Scientist: How does a nanobody grip a largely helical surface where greasy leucines and phenylalanines lie among positively charged lysines and arginines? That is the problem on endoribonuclease HigB.

The target is: MIRSFKHKGLAKFFKSGSTAGIQAAHAKKLRLILGRLNVALDAKDMDLPGLRLHELSGNRVDIWSVTVSGNWRVTFRFEDGDAEIVNYEDYH

The starting nanobody is: QLQLVESGGGLVQAGGSMRLSCAASGSFDTLFDGWHRQAPGKQRELVAAIFDGATYYDDSVKGRFTISRDNTKNTVYLQMNSLKVEDTAVYYCARLVWSGSTKLYWGQGTQVTVSS

Colleague: Every structure and binding outcome here comes from a prediction model rather than a measurement. Numbering runs sequentially along each chain, without an antibody scheme.

Scientist: What does F51R, in the binder's CDR2, do?

Colleague: Predicted affinity is much lower. F51 rests against target L32, L48 and L51, and the mutant has no reliable placement. A charge probably suits this leucine patch poorly.

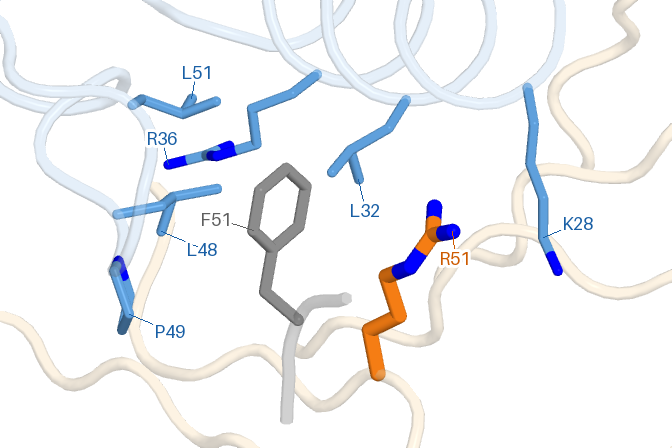
F51R, old side chain gray and new orange, with target residues including L32, L48 and L51 in blue. Only one of the repeated predictions is pictured each time, with dashes for its possible hydrogen bonds; some don't hold up in repeat predictions, and the text doesn't count them.

Scientist: And the smaller F51S?

Colleague: It is predicted to be damaging. Its pose is uncertain, but serine is presumably too short and polar to cover the leucines.

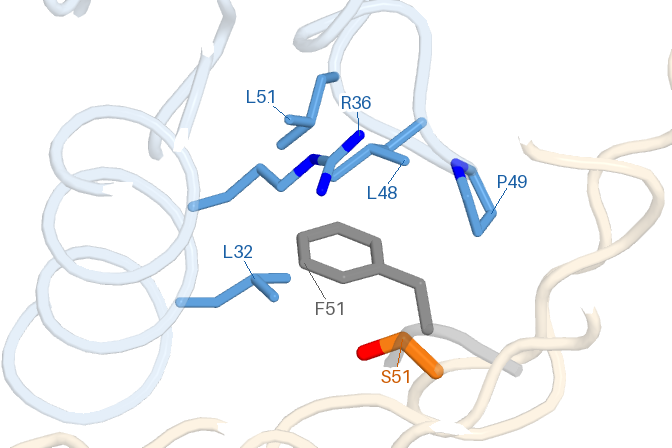
F51S with target L32, L48 and L51.

Scientist: What about F51K with Y56F, T102V and L104I?

Colleague: Predicted affinity is far lower, with no dependable pose. Originally Y56 meets target L48, while T102 and L104 in CDR3 meet target G35 and V39. Lysine among the leucines is suspect, though no substitution is isolated.

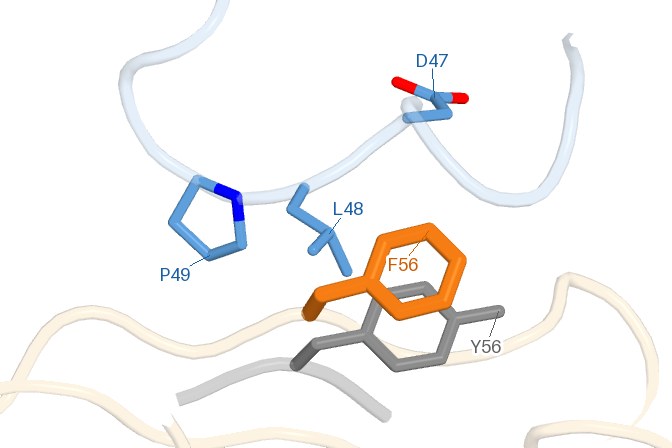
Y56F with target D47, L48 and P49.

Scientist: Does D52Q in CDR2 matter?

Colleague: It is predicted to be very damaging. D52 forms a salt bridge with target K29 and touches target L32. The mutant cannot be placed confidently, plausibly because neutral glutamine gives up that charge pairing.

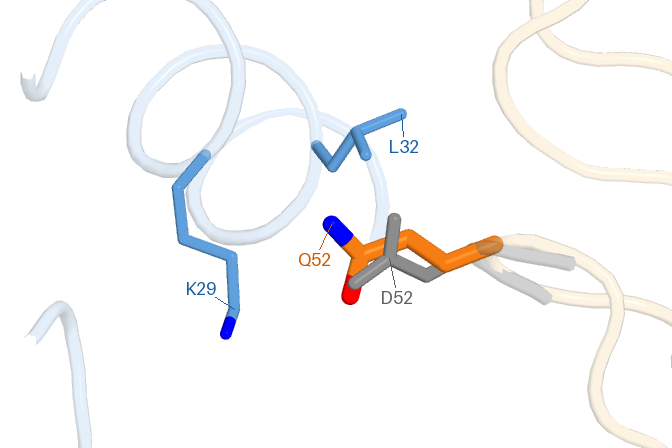
D52Q with target K29 and L32.

Scientist: How does T102V fare alone?

Colleague: Predicted affinity is higher, making this the running best. Both side chains contact target G35. Glycine leaves the helix surface exposed, and a methyl may cover it more comfortably than a hydroxyl.

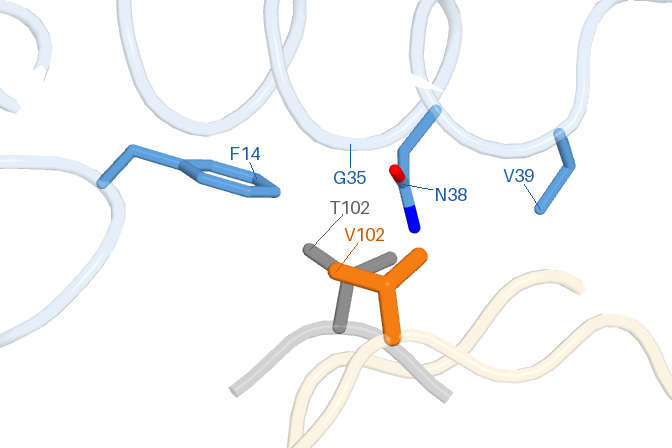
T102V with target F14, G35 and V39.

Scientist: Suppose that design takes L31K, F32L, F51M and L104Y.

Colleague: Predicted affinity is much lower, and no clear pose emerges. In CDR1, L31 normally lies against target R31 and L32, and F32 against target R36. Lysine near arginine could be repelled, but changing the binder's contacts with the leucine patch and target V39 may also hurt.

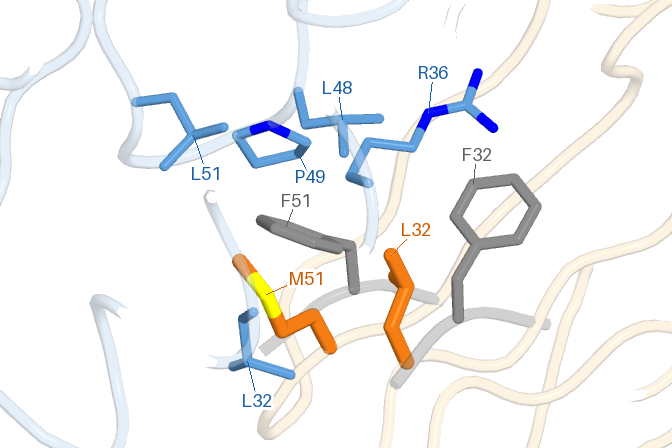
F51M and F32L with target L32, R36 and L48.

Scientist: And L31W, F32M, L96I and W98Q?

Colleague: Together they are predicted to be very damaging. The binder shifts: W31 reaches target F13 and F14, M32 moves to target G35 and V39, I96 loses target V39, and Q98 trades tryptophan's broad packing for a hydrogen bond to the target S16 backbone. Meanwhile F51 leaves target L48 and L51, and D52 loses its salt bridge, which may outweigh the gains.

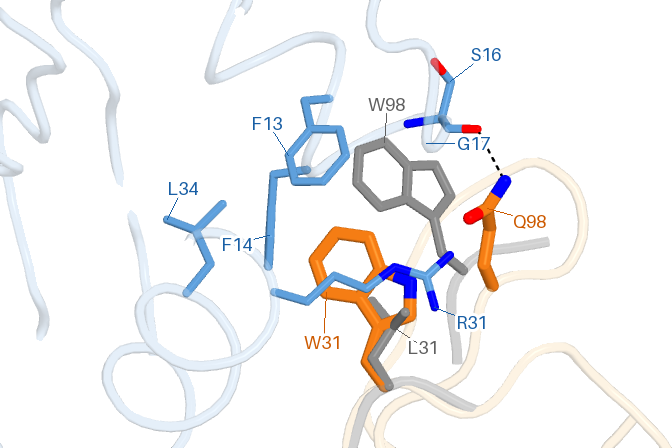
L31W and W98Q with target F13, F14 and S16, the old binder laid onto the new pose.

Scientist: What of L31I, T55A, Y56S and W98Y?

Colleague: Predicted affinity is lower. I31 loses target R31, while Y98 keeps that arginine but gives up tryptophan's contacts with target F14, L34 and G35. Binder positions 55 and 56 stay near target P49. Thinner packing is a plausible cause.

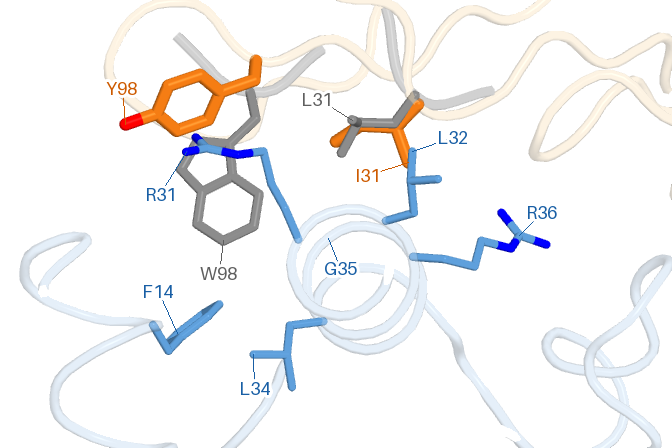
W98Y and L31I with target F14, R31 and L32.

Scientist: Is there an effect from F32W?

Colleague: Yes, much lower predicted affinity. F32 leans on target R36, and the larger ring may not fit there, although without a trustworthy pose that is conjecture.

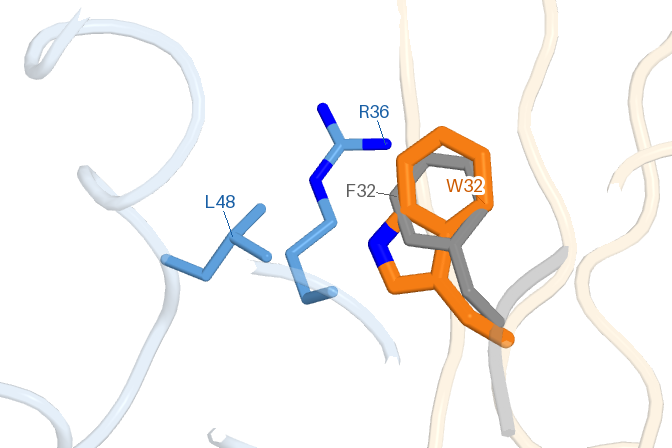
F32W laid onto the earlier pose, with target R36 and L48.

Scientist: What about V97T, W98Y, S99Q and S101P, all in CDR3?

Colleague: Predicted affinity is much higher, and all four join the running best. In a shifted pose, Y98 meets target K28, and P101 contacts target K15 and S16, where serine had no steady partner. Both hydrogen-bond through their backbones to target R31, which T97 and Q99 only graze. Framework Q43 and L46 gain target L41 and R36, respectively, though F32 leaves that arginine. Proline may preshape the loop, but this mutant cannot apportion credit.

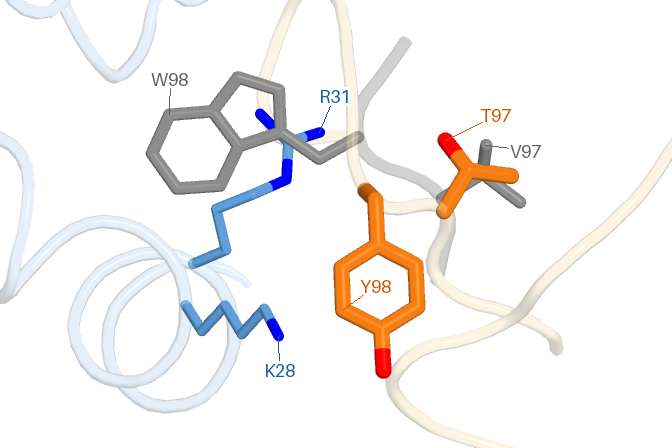
W98Y and V97T with target K28 and R31, the old binder laid onto the new pose.

Scientist: And adding L31F, Y56H, L96E and P101Y?

Colleague: The prediction is very damaging, with no settled pose. L31 had touched target K28, R31 and L32, and Y56 target L48 and P49. Burying glutamate where L96 covers target G35 could be costly, as could losing the proline.

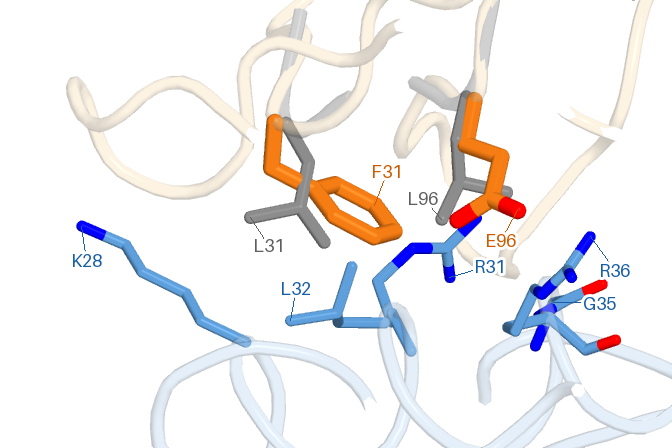
L31F and L96E laid onto the earlier pose, with target R31, L32 and G35.

Scientist: What does V102P do?

Colleague: Predicted affinity is far lower. V102 now nestles against target F13, F14, R31 and L34, with a backbone-to-backbone hydrogen bond to that F14. Proline touches just target F14 and G35 and loses the bond, probably because it has no amide hydrogen to donate.

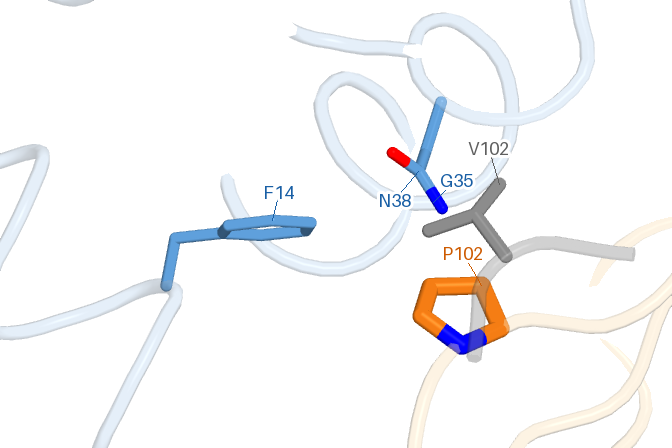
V102P with target F14 and G35, the old binder laid onto the new pose.

Scientist: And next door, P101L?

Colleague: That is predicted to be very damaging. Leucine only brushes target F14, K15 and S16, and the backbone bond to target R31 disappears. This supports the idea that proline's rigidity holds the loop in shape.

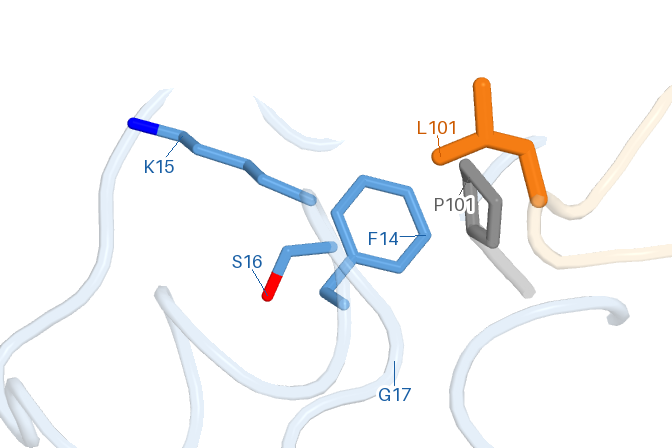
P101L with target F14, K15 and S16.

Scientist: How about L104M?

Colleague: It is predicted to be advantageous and enters the running best. Methionine keeps leucine's contact with target V39, which framework W106 now also touches, while framework H36 gains a hydrogen bond to target R36. The unbranched chain may let the framework settle closer.

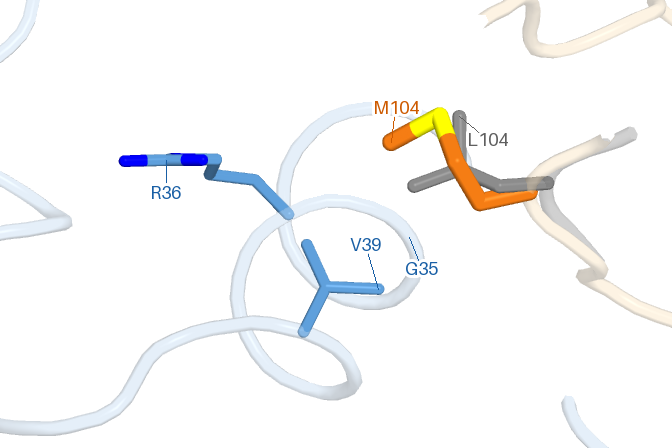
L104M with target G35, R36 and V39.

Scientist: What follows from L96I?

Colleague: Predicted affinity is about unchanged, so leucine stays. Either isomer covers target L32 and G35. T97 gains a backbone bond to target R31 while P101 and V102 lose some contacts, perhaps an even trade.

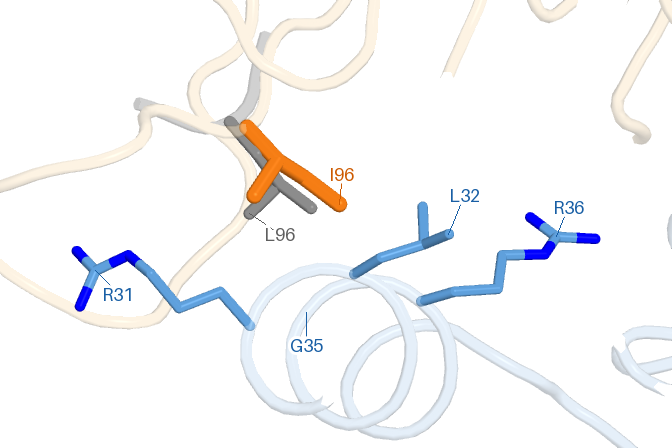
L96I with target R31, L32 and G35.

Scientist: And Q99S?

Colleague: It is predicted to be tolerated, without enough change to be kept. Glutamine skims target R31, whereas serine bonds to it through the backbone. The contacts don't explain why that brings no gain.

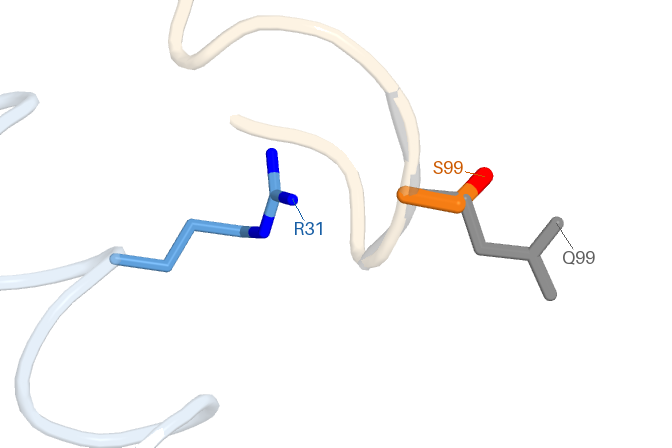
Q99S with target R31.

Scientist: What about Y56S, T97V, P101K and V102T?

Colleague: Predicted affinity is much lower. The pose shifts, S56 loses target L48, V97 and K101 have no steady partners, and T102 retreats from target F13 and F14 to target G35. D52 regains its bridge to target K29, apparently too little to offset the loosened CDR3.

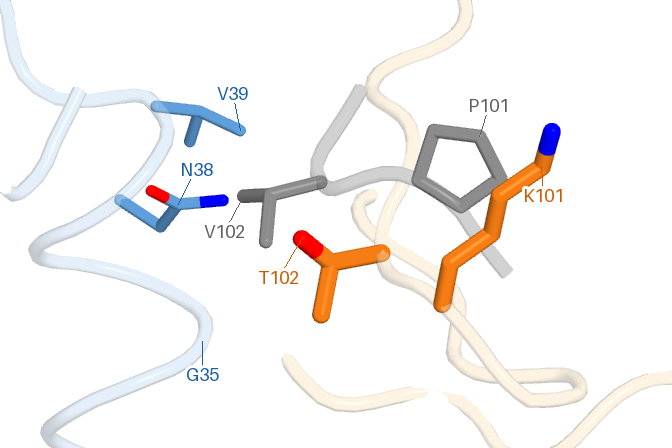
V102T and P101K with target G35, N38 and V39, the old binder laid onto the new pose.

Scientist: Which design comes out best overall?

Colleague: The one carrying V97T, W98Y, S99Q, S101P, T102V and L104M. Its predicted affinity is much higher than the start's, and its interface is modelled with confidence.

Its sequence is: QLQLVESGGGLVQAGGSMRLSCAASGSFDTLFDGWHRQAPGKQRELVAAIFDGATYYDDSVKGRFTISRDNTKNTVYLQMNSLKVEDTAVYYCARLTYQGPVKMYWGQGTQVTVSS

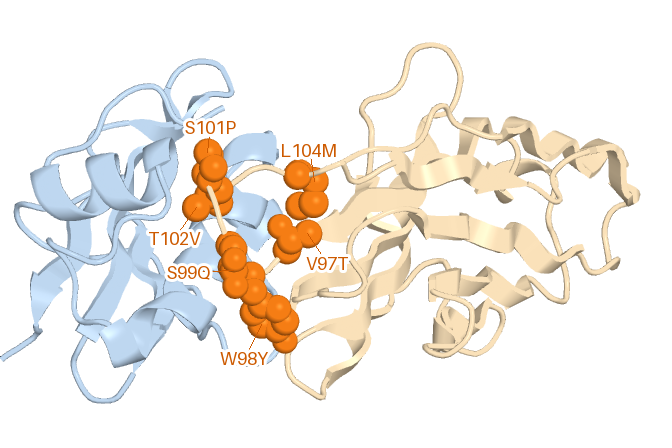
The final complex, target pale blue and binder pale orange, with side chains that differ from the start as orange spheres.

Scientist: So what does this target want from a binder?

Colleague: The predictions favor a CDR3 whose backbone, at positions 98, 100 and 101, hydrogen-bonds to target R31. They favor proline at 101, valine at 102 with its backbone free to bond to target F14, and methionine at 104 against target V39. Binder position 96 accepts leucine or isoleucine, and 99 glutamine or serine.

In CDR2 they favor phenylalanine at 51 on the leucine patch and aspartate at 52 near a target lysine, K28 in the final pose. The binder's L31, Y56 and framework add packing, though their separate contributions are untested.

They disfavor charged or small polar residues at binder position 51, glutamine at 52, tryptophan at 32, replacing proline at 101 and introducing it at 102.